A tyrosine stood among leucines on a helix of our target, a GntR family transcriptional regulator, offering a binder both an aromatic face and a hydroxyl group. Around it lay a site built from helices and loops, and against that site we had a helical minibinder of 94 residues. Nothing here was measured in an experiment: structures and binding effects alike were computed.

The target had this sequence: MKTLAQNVTDTLRDWILHGHVRPGGRLEEVPLAEQLGVSRTPVRAALGILASEGLIDHQPKRGYLVRAFNMEEIVAAYEVRSVLEGLACRNTAARGLTDEQVQRLRASLAEGDRILASGQLRPEDHEPYQQMNVTIHDTLLMASGNPWVTRFAEQAQNIPYASDRIVLWDDHAIILRSHGDHHRIIEAVIARDSHRAEQLMREHVYYAGIILRRNYERLLEAGDTAPGARPAQRPAAAAVPSPL

The binder started from this one: MKHMLRAIKRLIKFFKKHDPELAEIAQEFYDVFASSGAKSIAEIDESNIDLVIKLNWSIYQFLKTDEKNKMTIEEFKDLRNLQFLLPMRIDQDQ

Here is the predicted structure of the unmutated complex.
């Protein structure tokens, strides 16, 4: 059962991550308490938690400001994620998985295979695929037994607007390759191949950052395809993906 | 730019049947985008950022409903591409 402060935190996190509140906008206890129909105490607690998660910044005399992220910062966060999630898989492989964890991972792999078997990713397939992906990454992360890795990886995943960006990879072939990575990673973990598991997960997260940047640049160029527009050309920055 | 405007227009047609409130928000955004001389969403003037935020949030709320399952693959792809670009414009205003 979640506390009132946990409920307020989850609500505000949802607002920030999905664009209900403006980046750089100020979050104030009294207006939020009034808007949410709660006292100031759970709001104050929630703001502290969100600041510790990196979604808002506490500034003396100005209160809490919603963090803004640009594409460079998002890609940089993916690079940090790749290292942390890779380390988590290394630790998980070394510790071993419980039977329940193995069954959960195998069921998730099978679900992803089922979803992708048609050769298309239809609208109704996106939510189940996202759920499957989250289950795989969370299971591997939580089995690492290292709360520092878990905490920092979760913090690096707190990127506004990024959690619902699976459509950025909406090419079935790209998503199929990504799910193939899941198979290879989990195989390495079950086999206790710690070094291989680490490198496979690191590459998996790193590559999707490259794809995210590439898709972003492609969409901007498509918007510039009117007669007389020039293609944008930039060297790709090294980066790595969200599970989403 | 012509591709993005056509995509938004197709989405408005879908939303008129399935989410009329979102259709109105999307129509307002289309009118601003089409009249602005902007070549991409990134060029939308800062005076319209509240509309961009409103559209972005409304799309997120729509995606939590089963109505999305009535979209064609092409319509859904257009919607998710729009959903990706709107936050980038919002963050640019910093």

That tyrosine was the target's Y216. The binder's fifth helix ran past it, while its third helix lay against the target's stretch from D14 to R22.

The first candidate changed R to Y at position 80 and L to M at position 85, both in the fifth helix. The arginine had grazed target R165 and V167, and the leucine had rested on target Y216, L219 and L220. Computed binding went down sharply. No reliable pose emerged, so contacts could not explain the loss, and the starting design stayed.

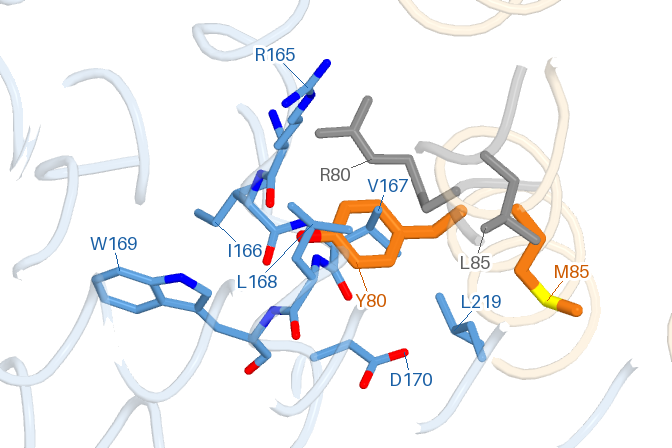
R to Y at 80 and L to M at 85 are laid onto the earlier pose near target R165, V167 and L219, with old side chains gray, new ones orange and target residues blue. Only one of the repeated predictions is pictured each time, with dashes for its possible hydrogen bonds; the text counts only contacts that most of the models share.

Next came D to L at position 91, late in the fifth helix, and D to S at position 93, in the tail. The first aspartate had leaned on target F69, while the second had no steady partner. This candidate was predicted to bind far more tightly and became the best design so far. The leucine packed against target F69 and P160, and its backbone hydrogen-bonded to that of F69; the serine hardly reached the target. Replacing a charge on a nonpolar patch probably helped, although neither change was tested alone.

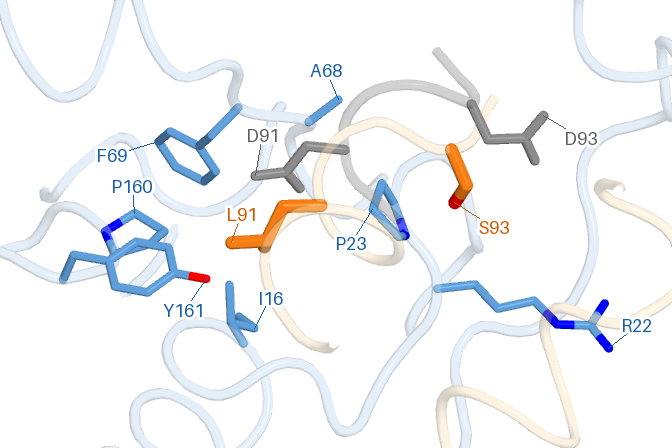
D to L at 91 and D to S at 93 appear with target P23, A68, F69 and P160.

On that background, we saw S to N at loop position 40 and I to V at position 73 in the fifth helix. The serine had skimmed target L220 and D224, and the isoleucine had met target Q120 and R122. Computed binding went up, and both changes were kept. The asparagine lay against target L220 and hydrogen-bonded to its backbone, the valine settled on target L121, and binder K77 gained a salt bridge to target D170. Better anchoring at either spot may have contributed.

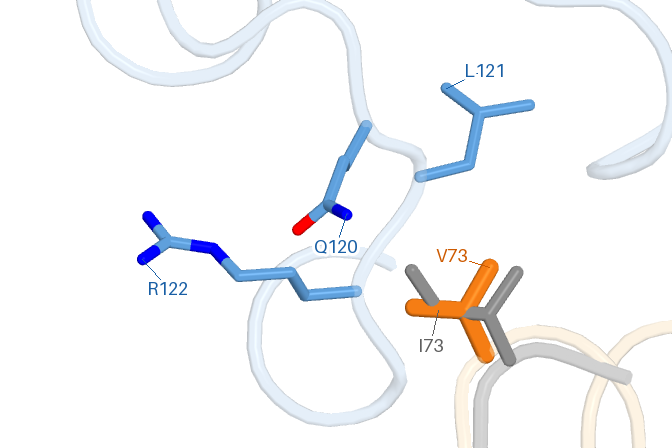
I to V at 73 is shown beside target Q120, L121 and R122.

Two fifth-helix neighbours then changed together, Q to F at position 83 and F to W at position 84. The glutamine had only brushed target Y161, whereas the phenylalanine sat among target Y161, L168, L212, Y216 and L219. The pair was predicted to bind more weakly and was dropped. Tryptophan kept those partners and added target N215, while the new phenylalanine grazed target H18. Perhaps the larger ring fitted less comfortably, but the contacts showed no clear cause.

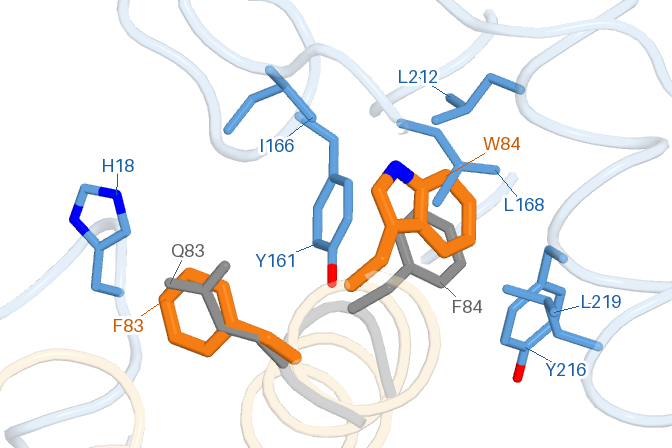
Q to F at 83 and F to W at 84 appear among target H18, Y161, L212 and Y216.

Another candidate combined I to N at position 53, in the third helix, with Q to H at position 83. The isoleucine had packed against target H20 and R22; the glutamine lay at the edge of target Y161. Computed binding went down, so neither change stayed. Both new residues made only glancing contacts, suggesting that nonpolar packing at 53 had been lost with nothing to replace it.

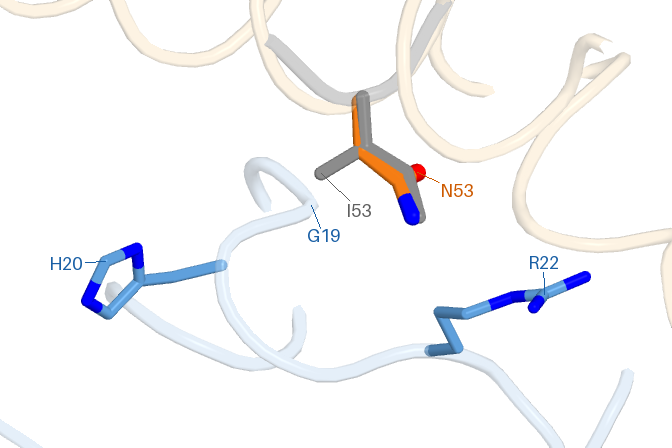
I to N at 53 is drawn with target G19, H20 and R22.

Then came M to R at position 1, which had no steady contact, and N to W at position 81, which touched target L219 from the fifth helix. This candidate was predicted to bind far more weakly and was set aside. The arginine scarcely reached the target, but the tryptophan met target L168, D170 and N215, hydrogen-bonding to D170. Meanwhile, binder K77 lost its salt bridge and binder L91 its backbone bond. The bulky ring may have won local contacts by unseating the rest of the helix.

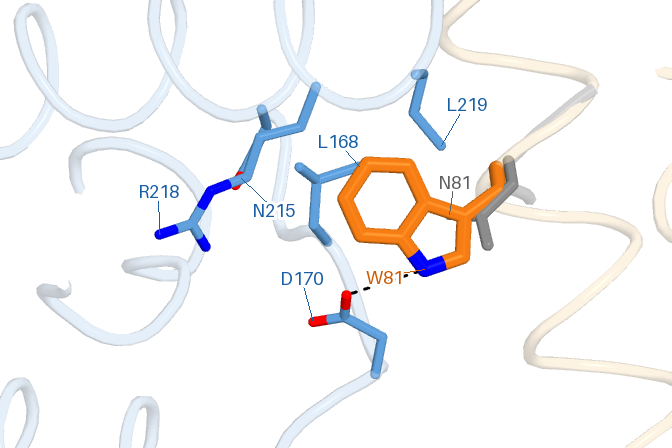
N to W at 81 is shown near target L168, D170, N215 and L219.

In the third helix, W to S at position 57 accompanied Y to R at position 60. The tryptophan had covered target H18 and H20, and the tyrosine had touched target H18 and hydrogen-bonded to target D14. Computed binding hardly moved, and the best design so far stood. Both new residues hydrogen-bonded to target H20, and the arginine formed a salt bridge with target D14. Polar contacts apparently made up for the missing rings.

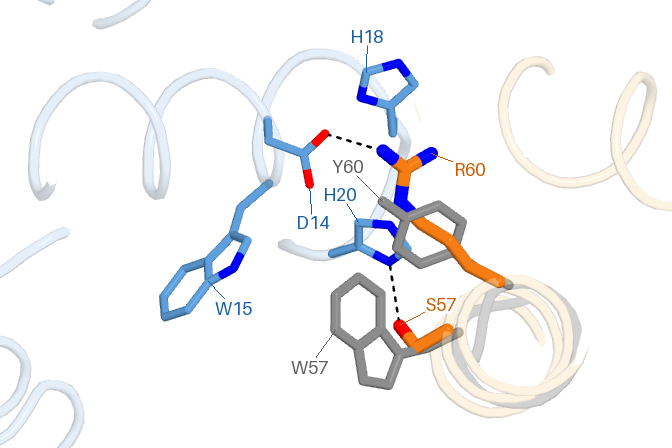
W to S at 57 and Y to R at 60 appear beside target D14, H18 and H20.

The following candidate carried I to V at position 53 and F to Y at position 76. The isoleucine had lain on target H20 and R22, and the fifth-helix phenylalanine on target P123, H126 and W169. Predicted binding was about the same, and neither was adopted. Valine made lighter contact, while tyrosine kept the ring's partners and added a hydrogen bond to target H126. The effects may have been small, or may have cancelled.

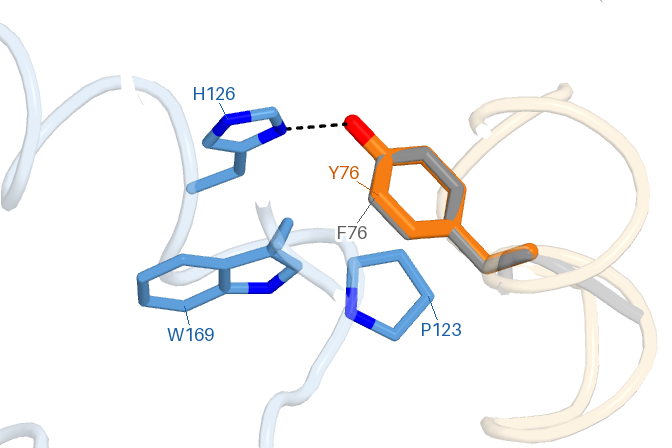
F to Y at 76 is drawn against target P123, H126 and W169.

Two asparagines changed next: N to D at position 40, which had hydrogen-bonded to the backbone of target L220, and N to I at position 69, which had touched target E124 from the fourth helix. Computed binding went down steeply, and both were discarded. There was no trustworthy pose to inspect. One possibility was that aspartate, unable to donate a side-chain hydrogen bond, also brought an unwelcome charge near target D224.

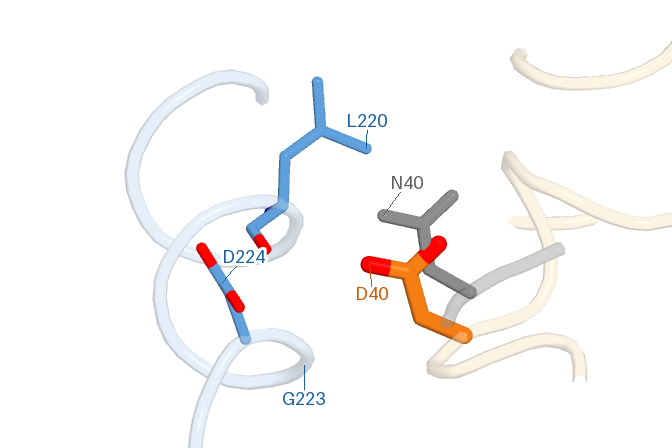
N to D at 40 is shown with target L220, G223 and D224.

We then had W to Q at position 57 and M to V at loop position 71. The tryptophan had rested on target H18 and H20, and the methionine had just reached target P123. The candidate was predicted to bind much more weakly and went no further. Valine packed against target P123, but glutamine held only target H20, and binder E46 lost a salt bridge to target R22. Since serine had been tolerated at 57 alongside arginine at 60, losing the ring may have been costly only without such compensation.

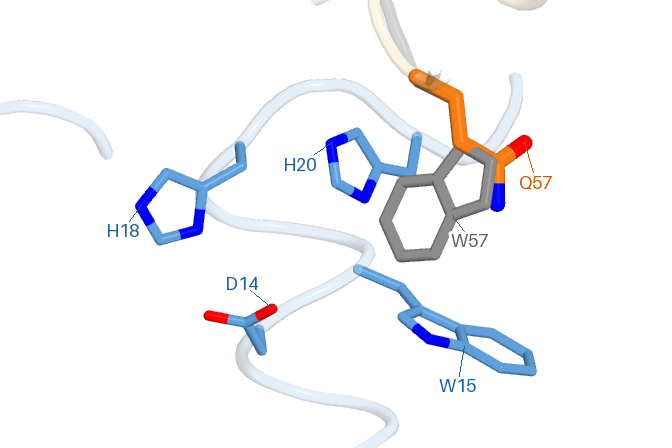
W to Q at 57 appears near target W15, H18 and H20.

H to M at position 3, in the first helix, came with F to S at position 84. The histidine had no lasting partner, while the phenylalanine lay among the target's Y161, Y216 and nearby leucines. Computed binding went far down, leaving the best design so far unchanged. No dependable pose was found, but a small polar serine would plausibly have left that hydrophobic patch unfilled.

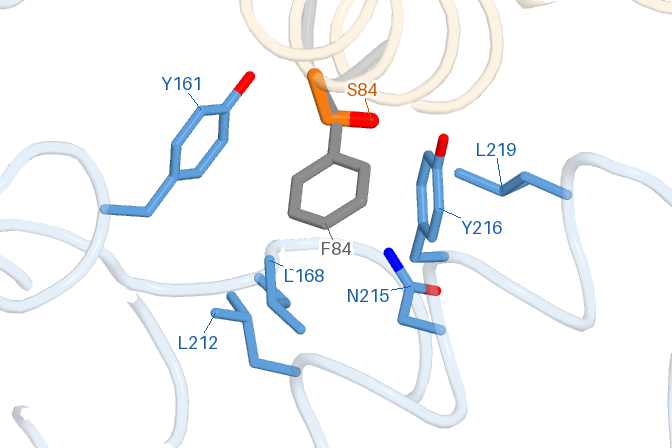
F to S at 84 is laid onto the earlier pose among target Y161, L168, L212, Y216 and L219.

Next were I to F at position 49, which met target R22 from the third helix, and L to W at position 85, which met target Y216, L219 and L220. These were predicted to make the design bind more weakly, and were left behind. The phenylalanine only grazed target R22, and the tryptophan traded target L220 for L212 and N215. Neighbouring contacts shifted too, as though the extra bulk had altered the fit.

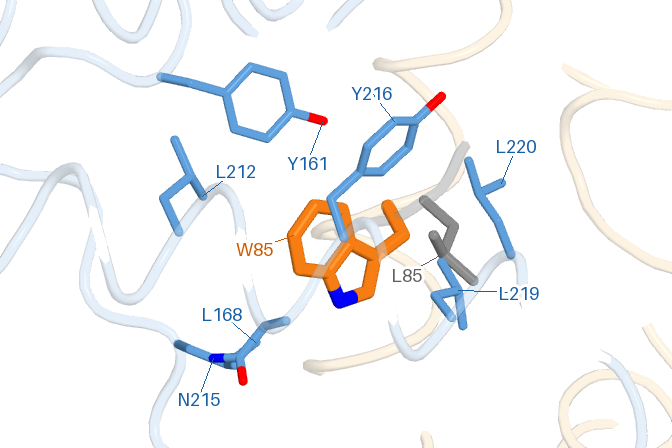
L to W at 85 is drawn with target L212, N215, Y216, L219 and L220.

Another pairing was I to W at position 49 with P to H at position 87, in the fifth helix. The old residues had touched target R22 and Y161, respectively. Computed binding went up, making this the best design so far. Tryptophan stayed on target R22, while histidine packed against target H18 and Y161 and hydrogen-bonded to target Y161 and the backbone of target L17. Those bonds, and removing a proline from a helix, were plausible reasons, though the two changes were not separated.

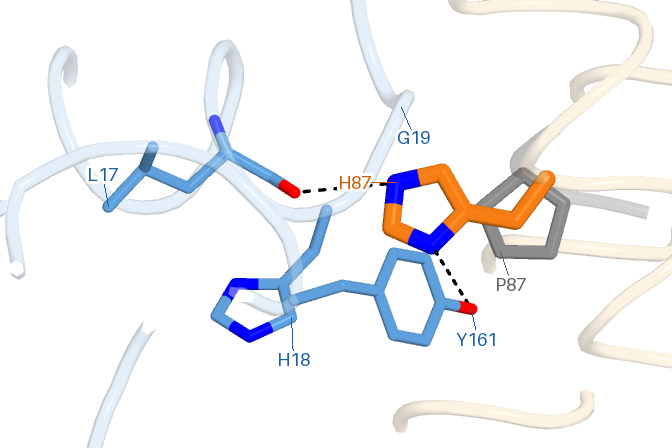
P to H at 87 is shown beside target L17, H18 and Y161.

From there, the same positions changed again, W to P at position 49 and H to S at position 87, replacing the ring on target R22 and the ring by target L17, H18 and Y161. The candidate was predicted to bind about as tightly, and was not taken up. Serine kept a hydrogen bond to target Y161, and target R22 found partners in the proline's backbone and binder D45 and S93. Neither ring seemed indispensable when other contacts stood in.

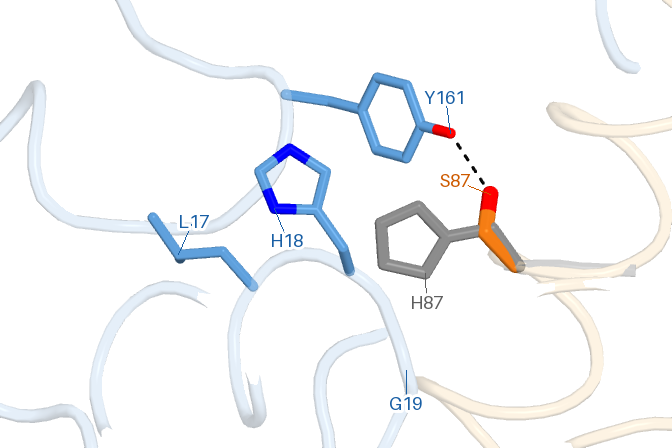
H to S at 87 appears with target L17, H18 and Y161.

Then came N to L at position 69 and Q to S at position 92, at the end of the fifth helix. The asparagine had hydrogen-bonded to the backbone of target E124; the glutamine had touched target F69 and N70 and hydrogen-bonded to target Y216. Computed binding held level, so the earlier residues stayed. The bonds to target E124 and Y216 disappeared, but the packing and a backbone bond to target F69 remained, and apparently sufficed.

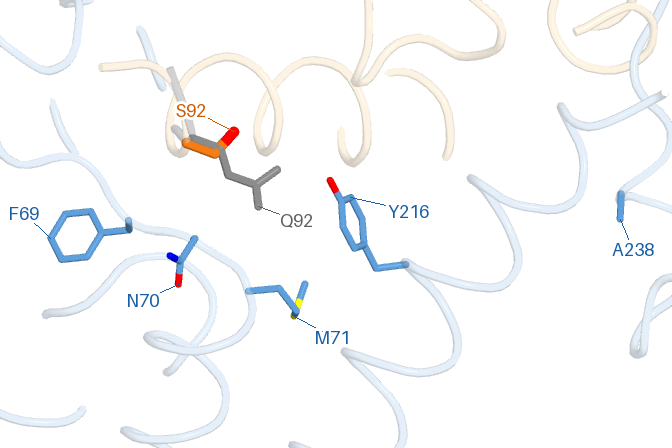
Q to S at 92 is drawn near target F69, N70 and Y216.

E to Q at loop position 46 and Q to L at position 83 altered residues that lightly touched target R22 and Y161, respectively. There was little difference in predicted binding, and neither change was retained. The new glutamine had no steady partner and the leucine still only brushed target Y161, consistent with both lying at the rim.

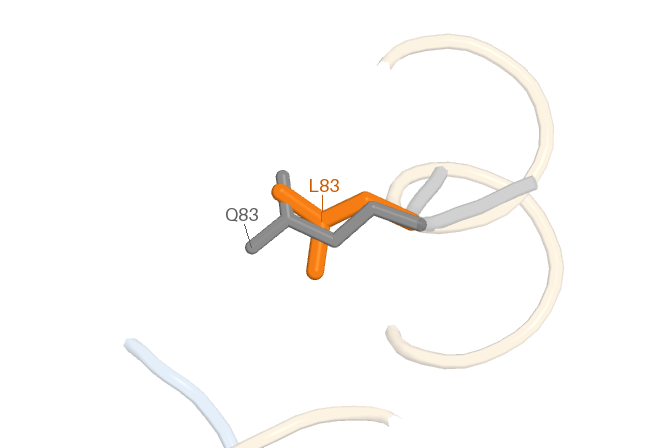
Q to L at 83 is shown with no target residue near enough to draw.

Along the fifth helix, V to Y at position 73 joined R to D at position 80. The valine had by now been resting on target R122, and the arginine on target W169. This candidate was predicted to bind more weakly and was dropped. Tyrosine met target L121 and hydrogen-bonded to the backbone of target D170, and aspartate bonded to that of target W169. However, binder N81 and F84 lost their hold on W169, which may have outweighed the new bonds.

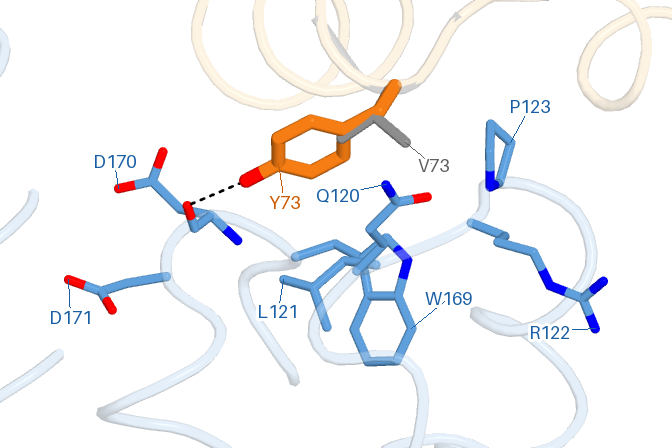
V to Y at 73 appears among target L121, R122, W169 and D170.

I to V at position 53 and F to Y at position 76 returned on the newer background, where isoleucine touched target H20 and R22 and phenylalanine touched target P123 and H126. Computed binding was essentially unchanged, and the pair was not kept. Valine moved onto target G19, and tyrosine preserved the ring's packing without a hydrogen bond, suggesting that close relatives could serve at both positions.

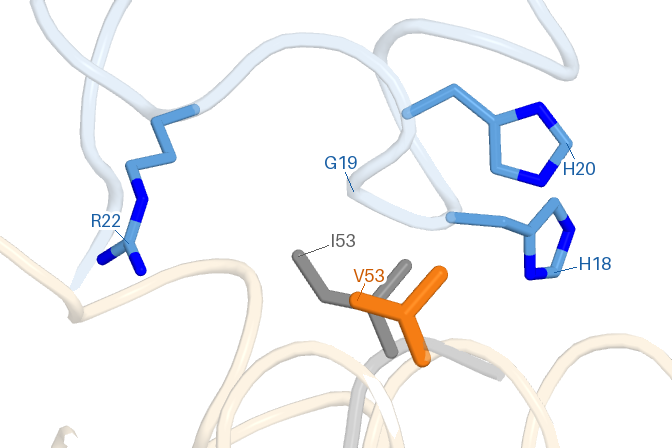
I to V at 53 is shown beside target G19, H20 and R22.

The best design overall thus carried S to N at position 40, I to W at 49, I to V at 73, P to H at 87, D to L at 91 and D to S at 93. It was predicted to bind far more tightly than the start, with a confidently modelled interface.

Its sequence was: MKHMLRAIKRLIKFFKKHDPELAEIAQEFYDVFASSGAKNIAEIDESNWDLVIKLNWSIYQFLKTDEKNKMTVEEFKDLRNLQFLLHMRILQSQ

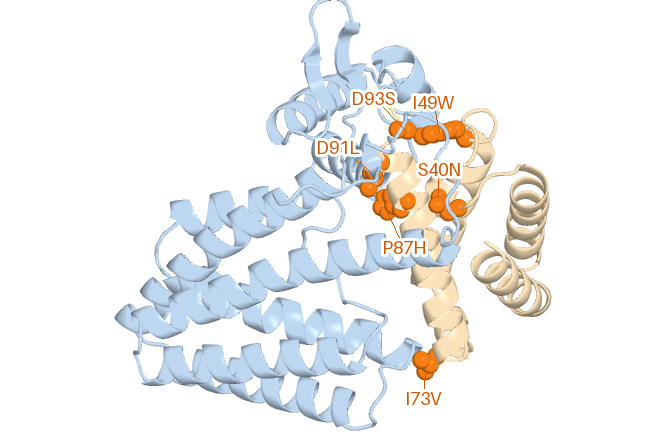
The whole final complex shows the target in pale blue and the binder in pale orange, with side chains that differ from the start as orange spheres.

So what did this target want? Bearing in mind that changes came in pairs, the predictions favored a hydrophobic face on the binder's fifth helix, with F84, L85 and M88 around target Y216 and leucine at 91 on target F69 and P160. They favored histidine or serine at 87, hydrogen-bonding to target Y161, and asparagine at 40 together with valine at 73. Either phenylalanine or tyrosine served at 76. On the third helix, they favored a branched nonpolar residue at 53, and either aromatic rings at 57 and 60 or a polar pair engaging target D14 and H20.

The predictions went against candidates with tryptophan at 81, 84 or 85, serine at 84, asparagine at 53, glutamine at 57, aspartate at 40, or tyrosine or aspartate at 80. Above all, they favored side chains that suited their own patch while leaving the rest of the interface seated.